# Reshaping a minibinder against serine O-acetyltransferase

The binder covered an exposed strand edge on serine O-acetyltransferase from Segatella copri, along with the mixed polar and nonpolar surface beside it.

Target sequence: MYKNQFGPGLYIMHYGTIVVNPLCRIGINCNINADVNIGMGGSIIGNDCYISPGVKIVKPVHIGNHVVIGANAVVTKDIPDDCMVVGIPAKIIKRFDHNIQQWVKV

Starting binder, 92 residues: MDKEKFKKIIDKLNEEFKPWRIIVININEDNLTLIFIGENSYREQLRDMRRMMRSMMRLMREEGLRDRRFIRRIRRMFRRQIRSIKEVIKNA

The binder's second strand formed backbone hydrogen bonds with target Gly16, Ile18 and Val20, while its first strand and its second and third helices supplied side-chain contacts. All structures were computed, as was every verdict on whether a swap helped, hurt or maintained binding; nothing was measured.

## Candidate 1

Four swaps came together: Glu29 to Arg, Asp30 to Thr, Ile37 to Val and Met77 to Phe. The loop acids had grazed target Tyr15, strand residue Ile37 had rested against target Tyr2, Val20 and Pro22, and helical Met77 had covered target Tyr15 through Thr17.

The candidate ranked far lower than the start, with no reliable binding arrangement. A shorter valine and a rigid ring may have spoiled both packing patches.

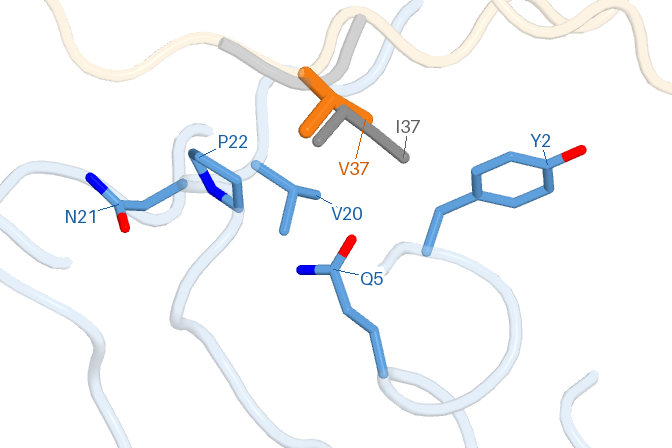
Binder Ile37 to Val near target Tyr2, Val20 and Pro22, with the old side chain gray, the new one orange and target residues blue. Here and below, any dashes link polar atoms that lie close in one sampled model; the text counts only contacts that most of the models share.

## Candidate 2

Ile23 to Phe and Ile37 to Phe altered strand residues touching target Tyr2. Phe36 to Ile changed a neighbor of target Thr17 and Val19, and Val88 to Trp one of target Lys56 and Val58.

This set ranked far lower. Neither new phenylalanine held target Tyr2, Ile36 lost target Val19, and Trp88 lost target Lys56. Position 36 kept its backbone bonds, suggesting that strand pairing also needed well-fitted side chains.

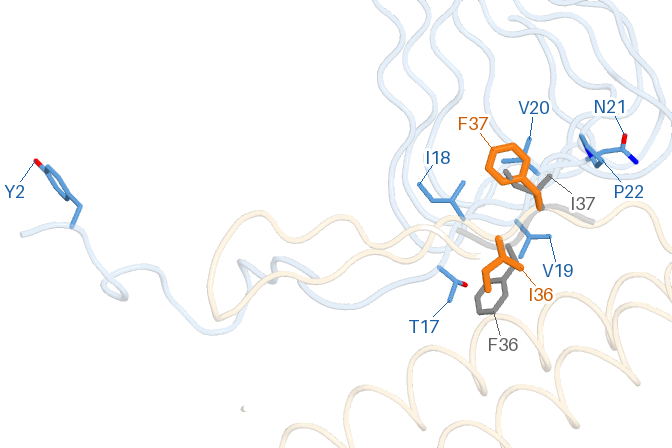
Binder Phe36 to Ile and Ile37 to Phe, with target Tyr2 and Thr17 through Pro22.

## Candidate 3

The swaps were Leu32 to Phe, Ile37 to Leu, Tyr42 to Ala and Ile85 to Leu. Second-helix Tyr42 had lain against target Gly39 and Met40, hydrogen-bonding to nearby backbone. Leu32 had contacted target Tyr15, and Ile85 had skimmed target Asn37.

The result ranked far below the running best. Ala42 made no lasting contact, Phe32 lost target Tyr15, and Leu37 lost target Pro22. Removing the tyrosine ring plausibly left surface uncovered, though its share was not isolated.

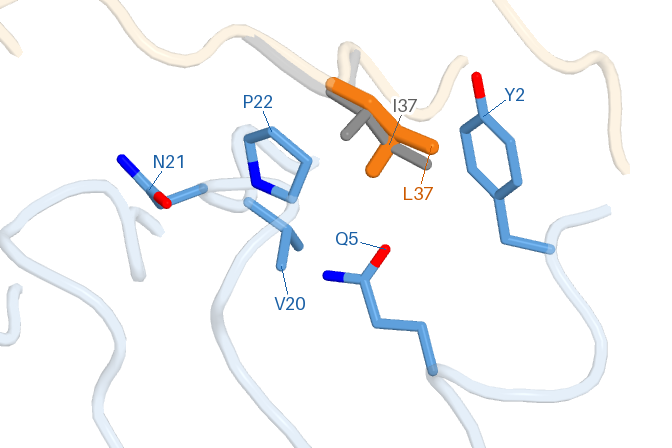
Binder Ile37 to Leu beside target Tyr2, Val20 and Pro22.

## Candidate 4

Ile23 to Trp, Leu32 to Met and Asn40 to Asp accompanied Phe36 to Pro. The backbone of Phe36 had paired with target Ile18 and Val20, while loop residue Asn40 had brushed target Met40.

It ranked far lower and could not be placed confidently. Proline lacks the amide hydrogen used in strand pairing, making it a likely contributor.

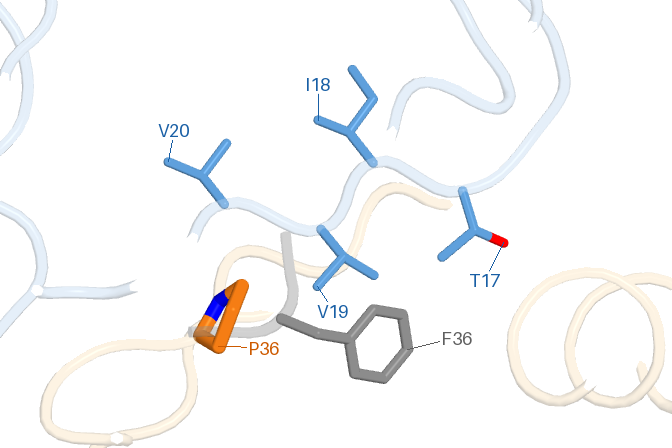
Binder Phe36 to Pro opposite target Thr17 through Val20.

## Candidate 5

Asp30 to Glu and Asn31 to Leu changed light contacts around target His14. Tyr42 to His replaced the ring beside target Met40, and Glu87 to Ala removed a third-helix acid touching target Lys56.

The combination ranked lower. His42 touched target Met40 and Val58 without tyrosine's hydrogen bonds, and Ala87 scarcely reached target Lys56. The smaller, more polar ring or the missing charge may have mattered.

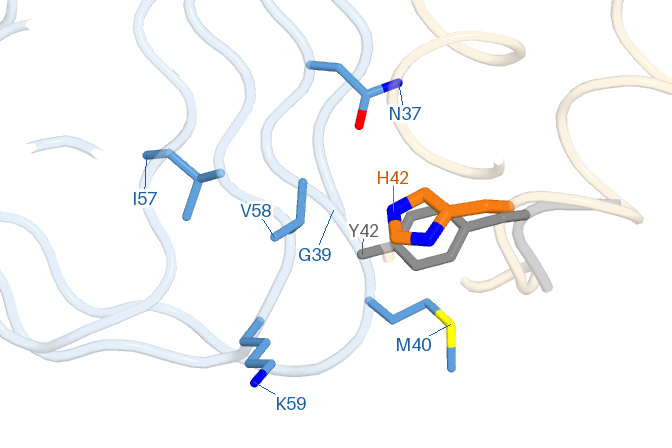
Binder Tyr42 to His near target Gly39, Met40 and Val58.

## Candidate 6

This candidate combined Arg21 to Leu, Glu29 to Val, Tyr42 to Met and Gln81 to Ser. Arg21 had touched target Tyr2. Third-helix Gln81 had hydrogen-bonded to target Thr17 and the Val36 backbone while leaning on target Val19.

Its rank was far lower. Leu21 kept its contact, but Met42 packed without hydrogen bonds and Ser81 retained only the bond to target Thr17. Serine was probably too short to fill glutamine's space.

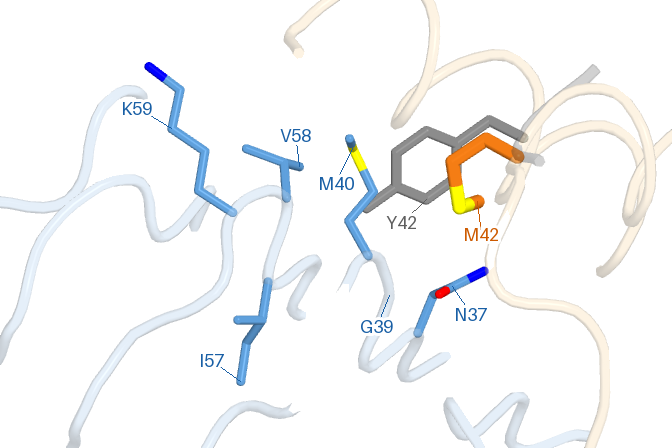
Binder Tyr42 to Met near target Gly39, Met40 and Val58.

## Candidate 7

Ile23 to Thr, Leu32 to Phe, Ile35 to Pro and Glu39 to His replaced residues touching target Tyr2, Tyr15, Phe6 and Pro22, respectively.

The design ranked far lower, and no dependable complex emerged. Proline in the middle of the pairing strand may have distorted it.

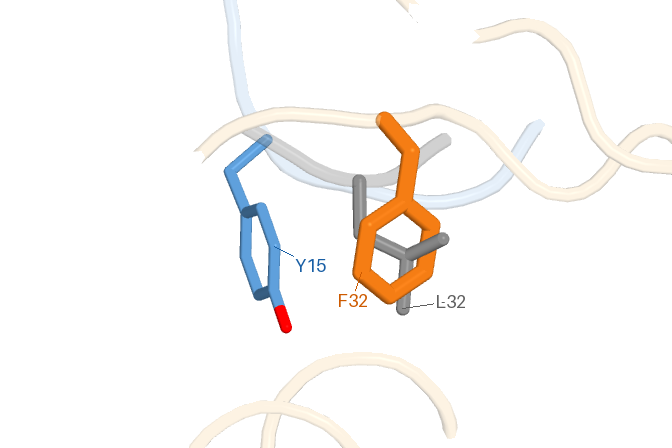
Binder Leu32 to Phe beside target Tyr15.

## Candidate 8

Here the swaps were Asp30 to Gln, Gly38 to Thr, Met77 to His and Ser84 to Asp. Gly38 had paired with target Val20, Met77 had reached target Thr17, and Ser84 had sat loosely by target Asp35 and Lys56.

Together they ranked far lower, although His77 hydrogen-bonded to target Asp35 and Asp84 formed a salt bridge with target Lys56. Some packing on target Thr17, Val19 and Gly39 disappeared, perhaps outweighing polar contacts that must compete with water.

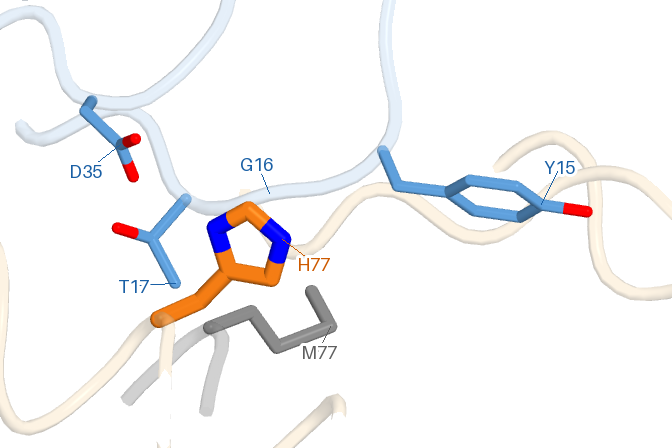
Binder Met77 to His with target Tyr15, Gly16, Thr17 and Asp35.

## Candidate 9

A lone swap, Glu87 to Asp, shortened the acid resting on target Lys56.

The rank was essentially unchanged, so the start remained the running best. Asp87 hardly touched the lysine, and hydrogen bonds shifted elsewhere. Close packing here seemed dispensable when the charge was kept.

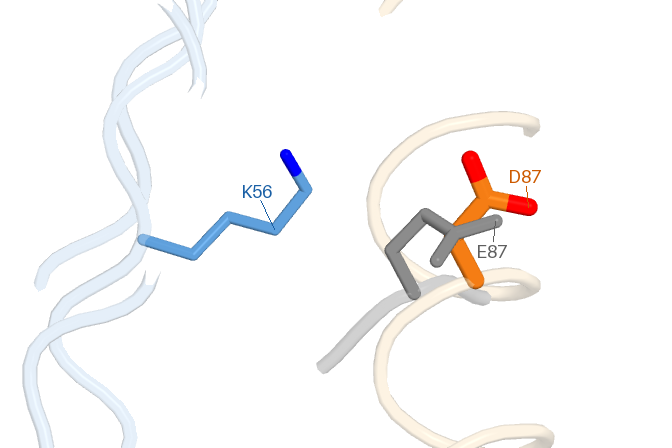
Binder Glu87 to Asp beside target Lys56.

## Candidate 10

Asn31 to Gln and Asn40 to Asp changed marginal contacts. Ile37 to Arg put a charge beside target Val20 and Pro22, and Arg80 to Ala removed a salt bridge to target Asp35.

This candidate ranked far lower, with its position on the target uncertain. Either a charge in a nonpolar patch or the lost ion pair could have contributed.

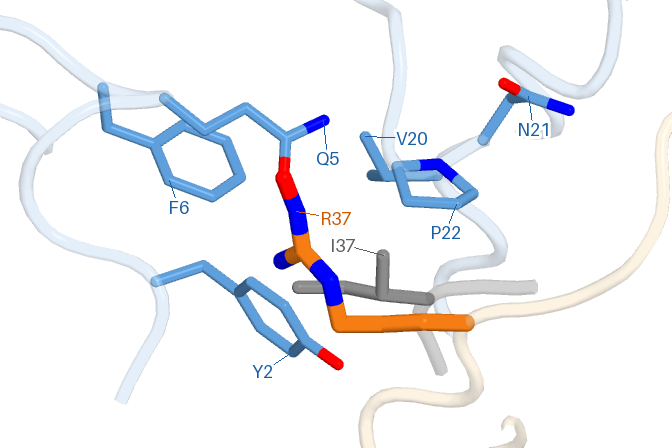
Binder Ile37 to Arg among target Tyr2, Phe6, Val20 and Pro22.

## Candidate 11

Glu39 to Asp shortened a loop residue that had leaned on target Pro22, just beyond the pairing strand.

It ranked higher and became the running best. Asp39 kept the proline contact and added a hydrogen bond to target Asn21. The shorter side chain apparently positioned its carboxylate better for that amide.

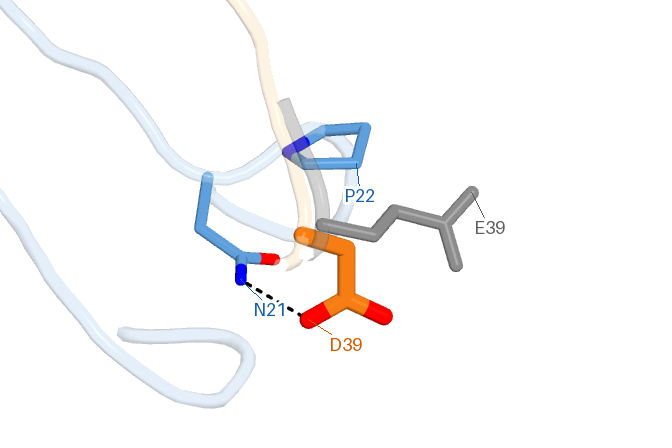
Binder Glu39 to Asp with target Asn21 and Pro22.

## Candidate 12

With Asp39 retained, the swaps were Leu32 to Ile, Tyr42 to Phe, Ser84 to Val and Asn91 to His. Leu32 had touched target Tyr15, and Tyr42 had bonded to target backbone. On the third helix, Ser84 had made only glancing contacts and Asn91 no stable ones.

The candidate ranked higher, and all four swaps were carried forward. Val84 settled against target Asp35 and Lys56, His91 reached target Val74 and Ile88, and Phe42 covered target Gly39, Met40 and Val58. Ile32 kept only its backbone pairing with target Gly16. Broader packing probably compensated for the lost hydrogen bonds.

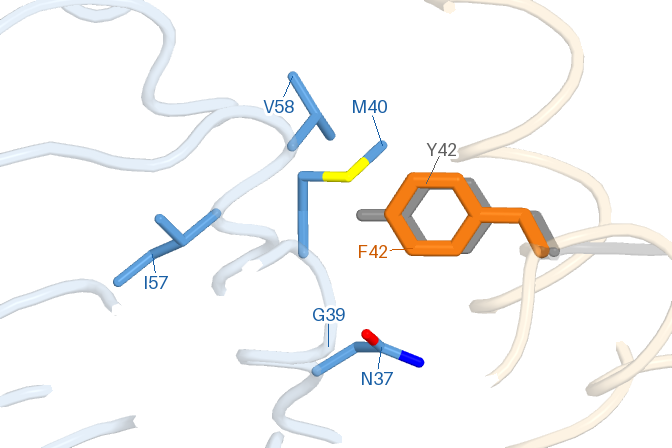
Binder Tyr42 to Phe near target Gly39, Met40 and Val58.

## Candidate 13

Ile27 to Glu, Asp30 to Glu and Asn31 to Ser joined Gln81 to Met. Ile27 and Asn31 had both touched target Tyr15, and Gln81 had hydrogen-bonded to target Thr17 and Asn37.

This version ranked lower than the running best. Glu27 lost steady contact, and packing around target Tyr15 thinned. Met81 packed broadly but could not replace glutamine's hydrogen bonds. Either loss might explain the drop.

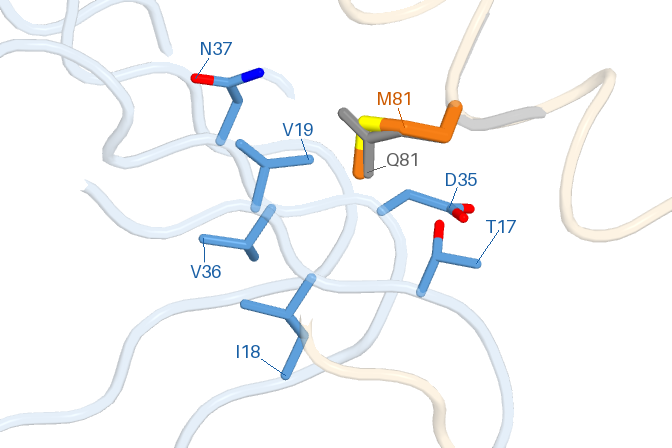
Binder Gln81 to Met with target Thr17, Val19, Asp35 and Asn37.

## Candidate 14

The swaps were Ile35 to Arg, Phe42 to Thr, Gln81 to Leu and Glu87 to Ala. Ile35 had brushed target Ile12, Ile18 and Val20, while Glu87 had formed a salt bridge with target Lys56.

A far lower rank followed, with no trustworthy placement. Losing a ring, hydrogen bonds and an ion pair while adding charge near nonpolar residues was probably too disruptive.

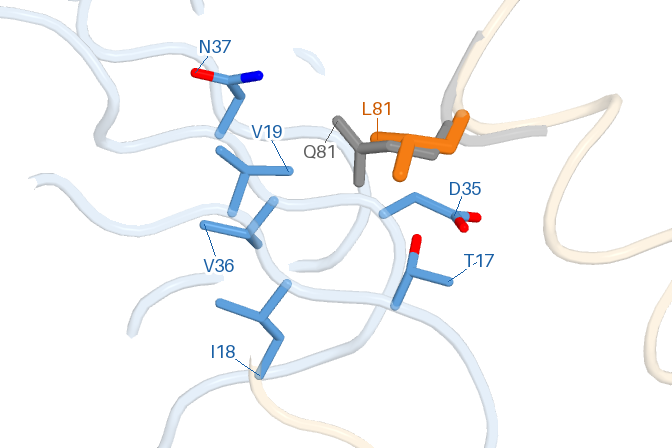
Binder Gln81 to Leu, overlaid on the earlier design's pose, near target Thr17, Val19 and Asn37.

## Candidate 15

Ile25 to Gln changed a first-strand residue that had only grazed target Ile12.

It ranked lower, even though both Gln25 and binder Ile27 now rested against target Ile12. The contacts did not explain this result.

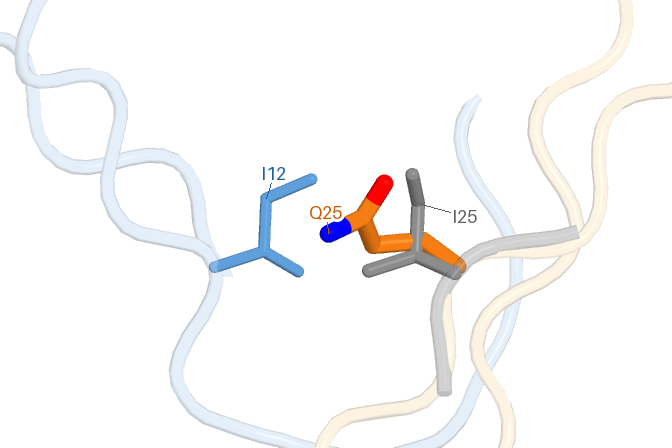
Binder Ile25 to Gln beside target Ile12.

## Candidate 16

Ile25 to Gln returned with Ile23 to Glu, Thr33 to Val and Val88 to Ala. Ile23 had lacked steady contact in the running best. Thr33 had touched target Ile12 and Ile18 and bonded to the target's His14 backbone, and Val88 had met target Lys56 and Val58.

The set ranked higher and was kept. Val33 held both isoleucine contacts, Glu23 skimmed target Tyr2, Gln25 had no persistent partner, and Ala88 retained target Lys56. Valine may have suited its nonpolar neighbors better, but no swap could be credited alone. Since Gln25 had ranked lower by itself, its companions evidently offset or altered its effect.

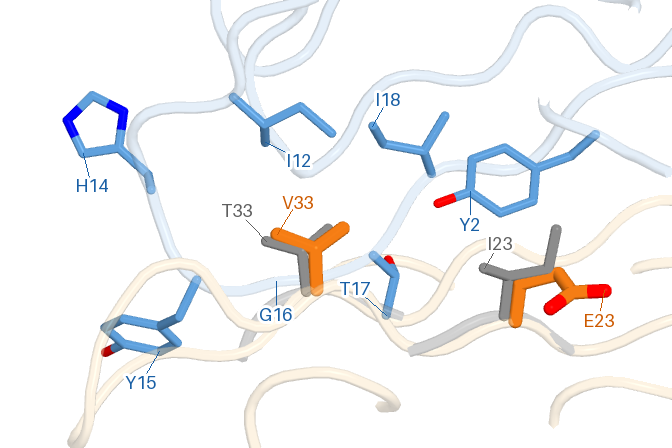
Binder Thr33 to Val and Ile23 to Glu, with target Tyr2, Ile12, His14 and Ile18.

## The resulting design

Candidate 16 was the overall best, ranking far higher than the start with a confidently predicted interface. It carried Asp39 from candidate 11, all the swaps of candidate 12, and its own four.

Final sequence: MDKEKFKKIIDKLNEEFKPWRIEVQNINEDNIVLIFIGDNSFREQLRDMRRMMRSMMRLMREEGLRDRRFIRRIRRMFRRQIRVIKEAIKHA

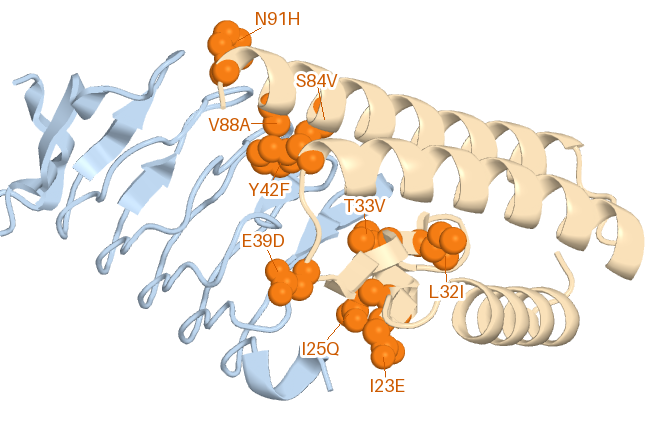
The final complex, with the target pale blue, the binder pale orange and side chains that differ from the start as orange spheres.

## What this target wants

The predictions favored a binder strand, positions 32 to 38, paired with target Gly16, Ile18 and Val20 and bearing nonpolar Val33, Phe36 and Ile37. Just beyond it, a short acid at 39, reaching target Asn21, was the only gain traced to a single swap.

On the binder's helices, where the evidence came mostly from grouped swaps, they favored an aromatic six-membered ring at 42, flexible methionine at 77 and hydrogen-bonding glutamine at 81. Arginine at 80 and an acid at 87 complemented target Asp35 and Lys56, while binder Val84 and His91 extended the packing.

The predictions argued against combinations that put proline in the pairing strand, replaced Ile37, shrank position 42, placed a bulky ring at 88, or traded established packing for new polar contacts.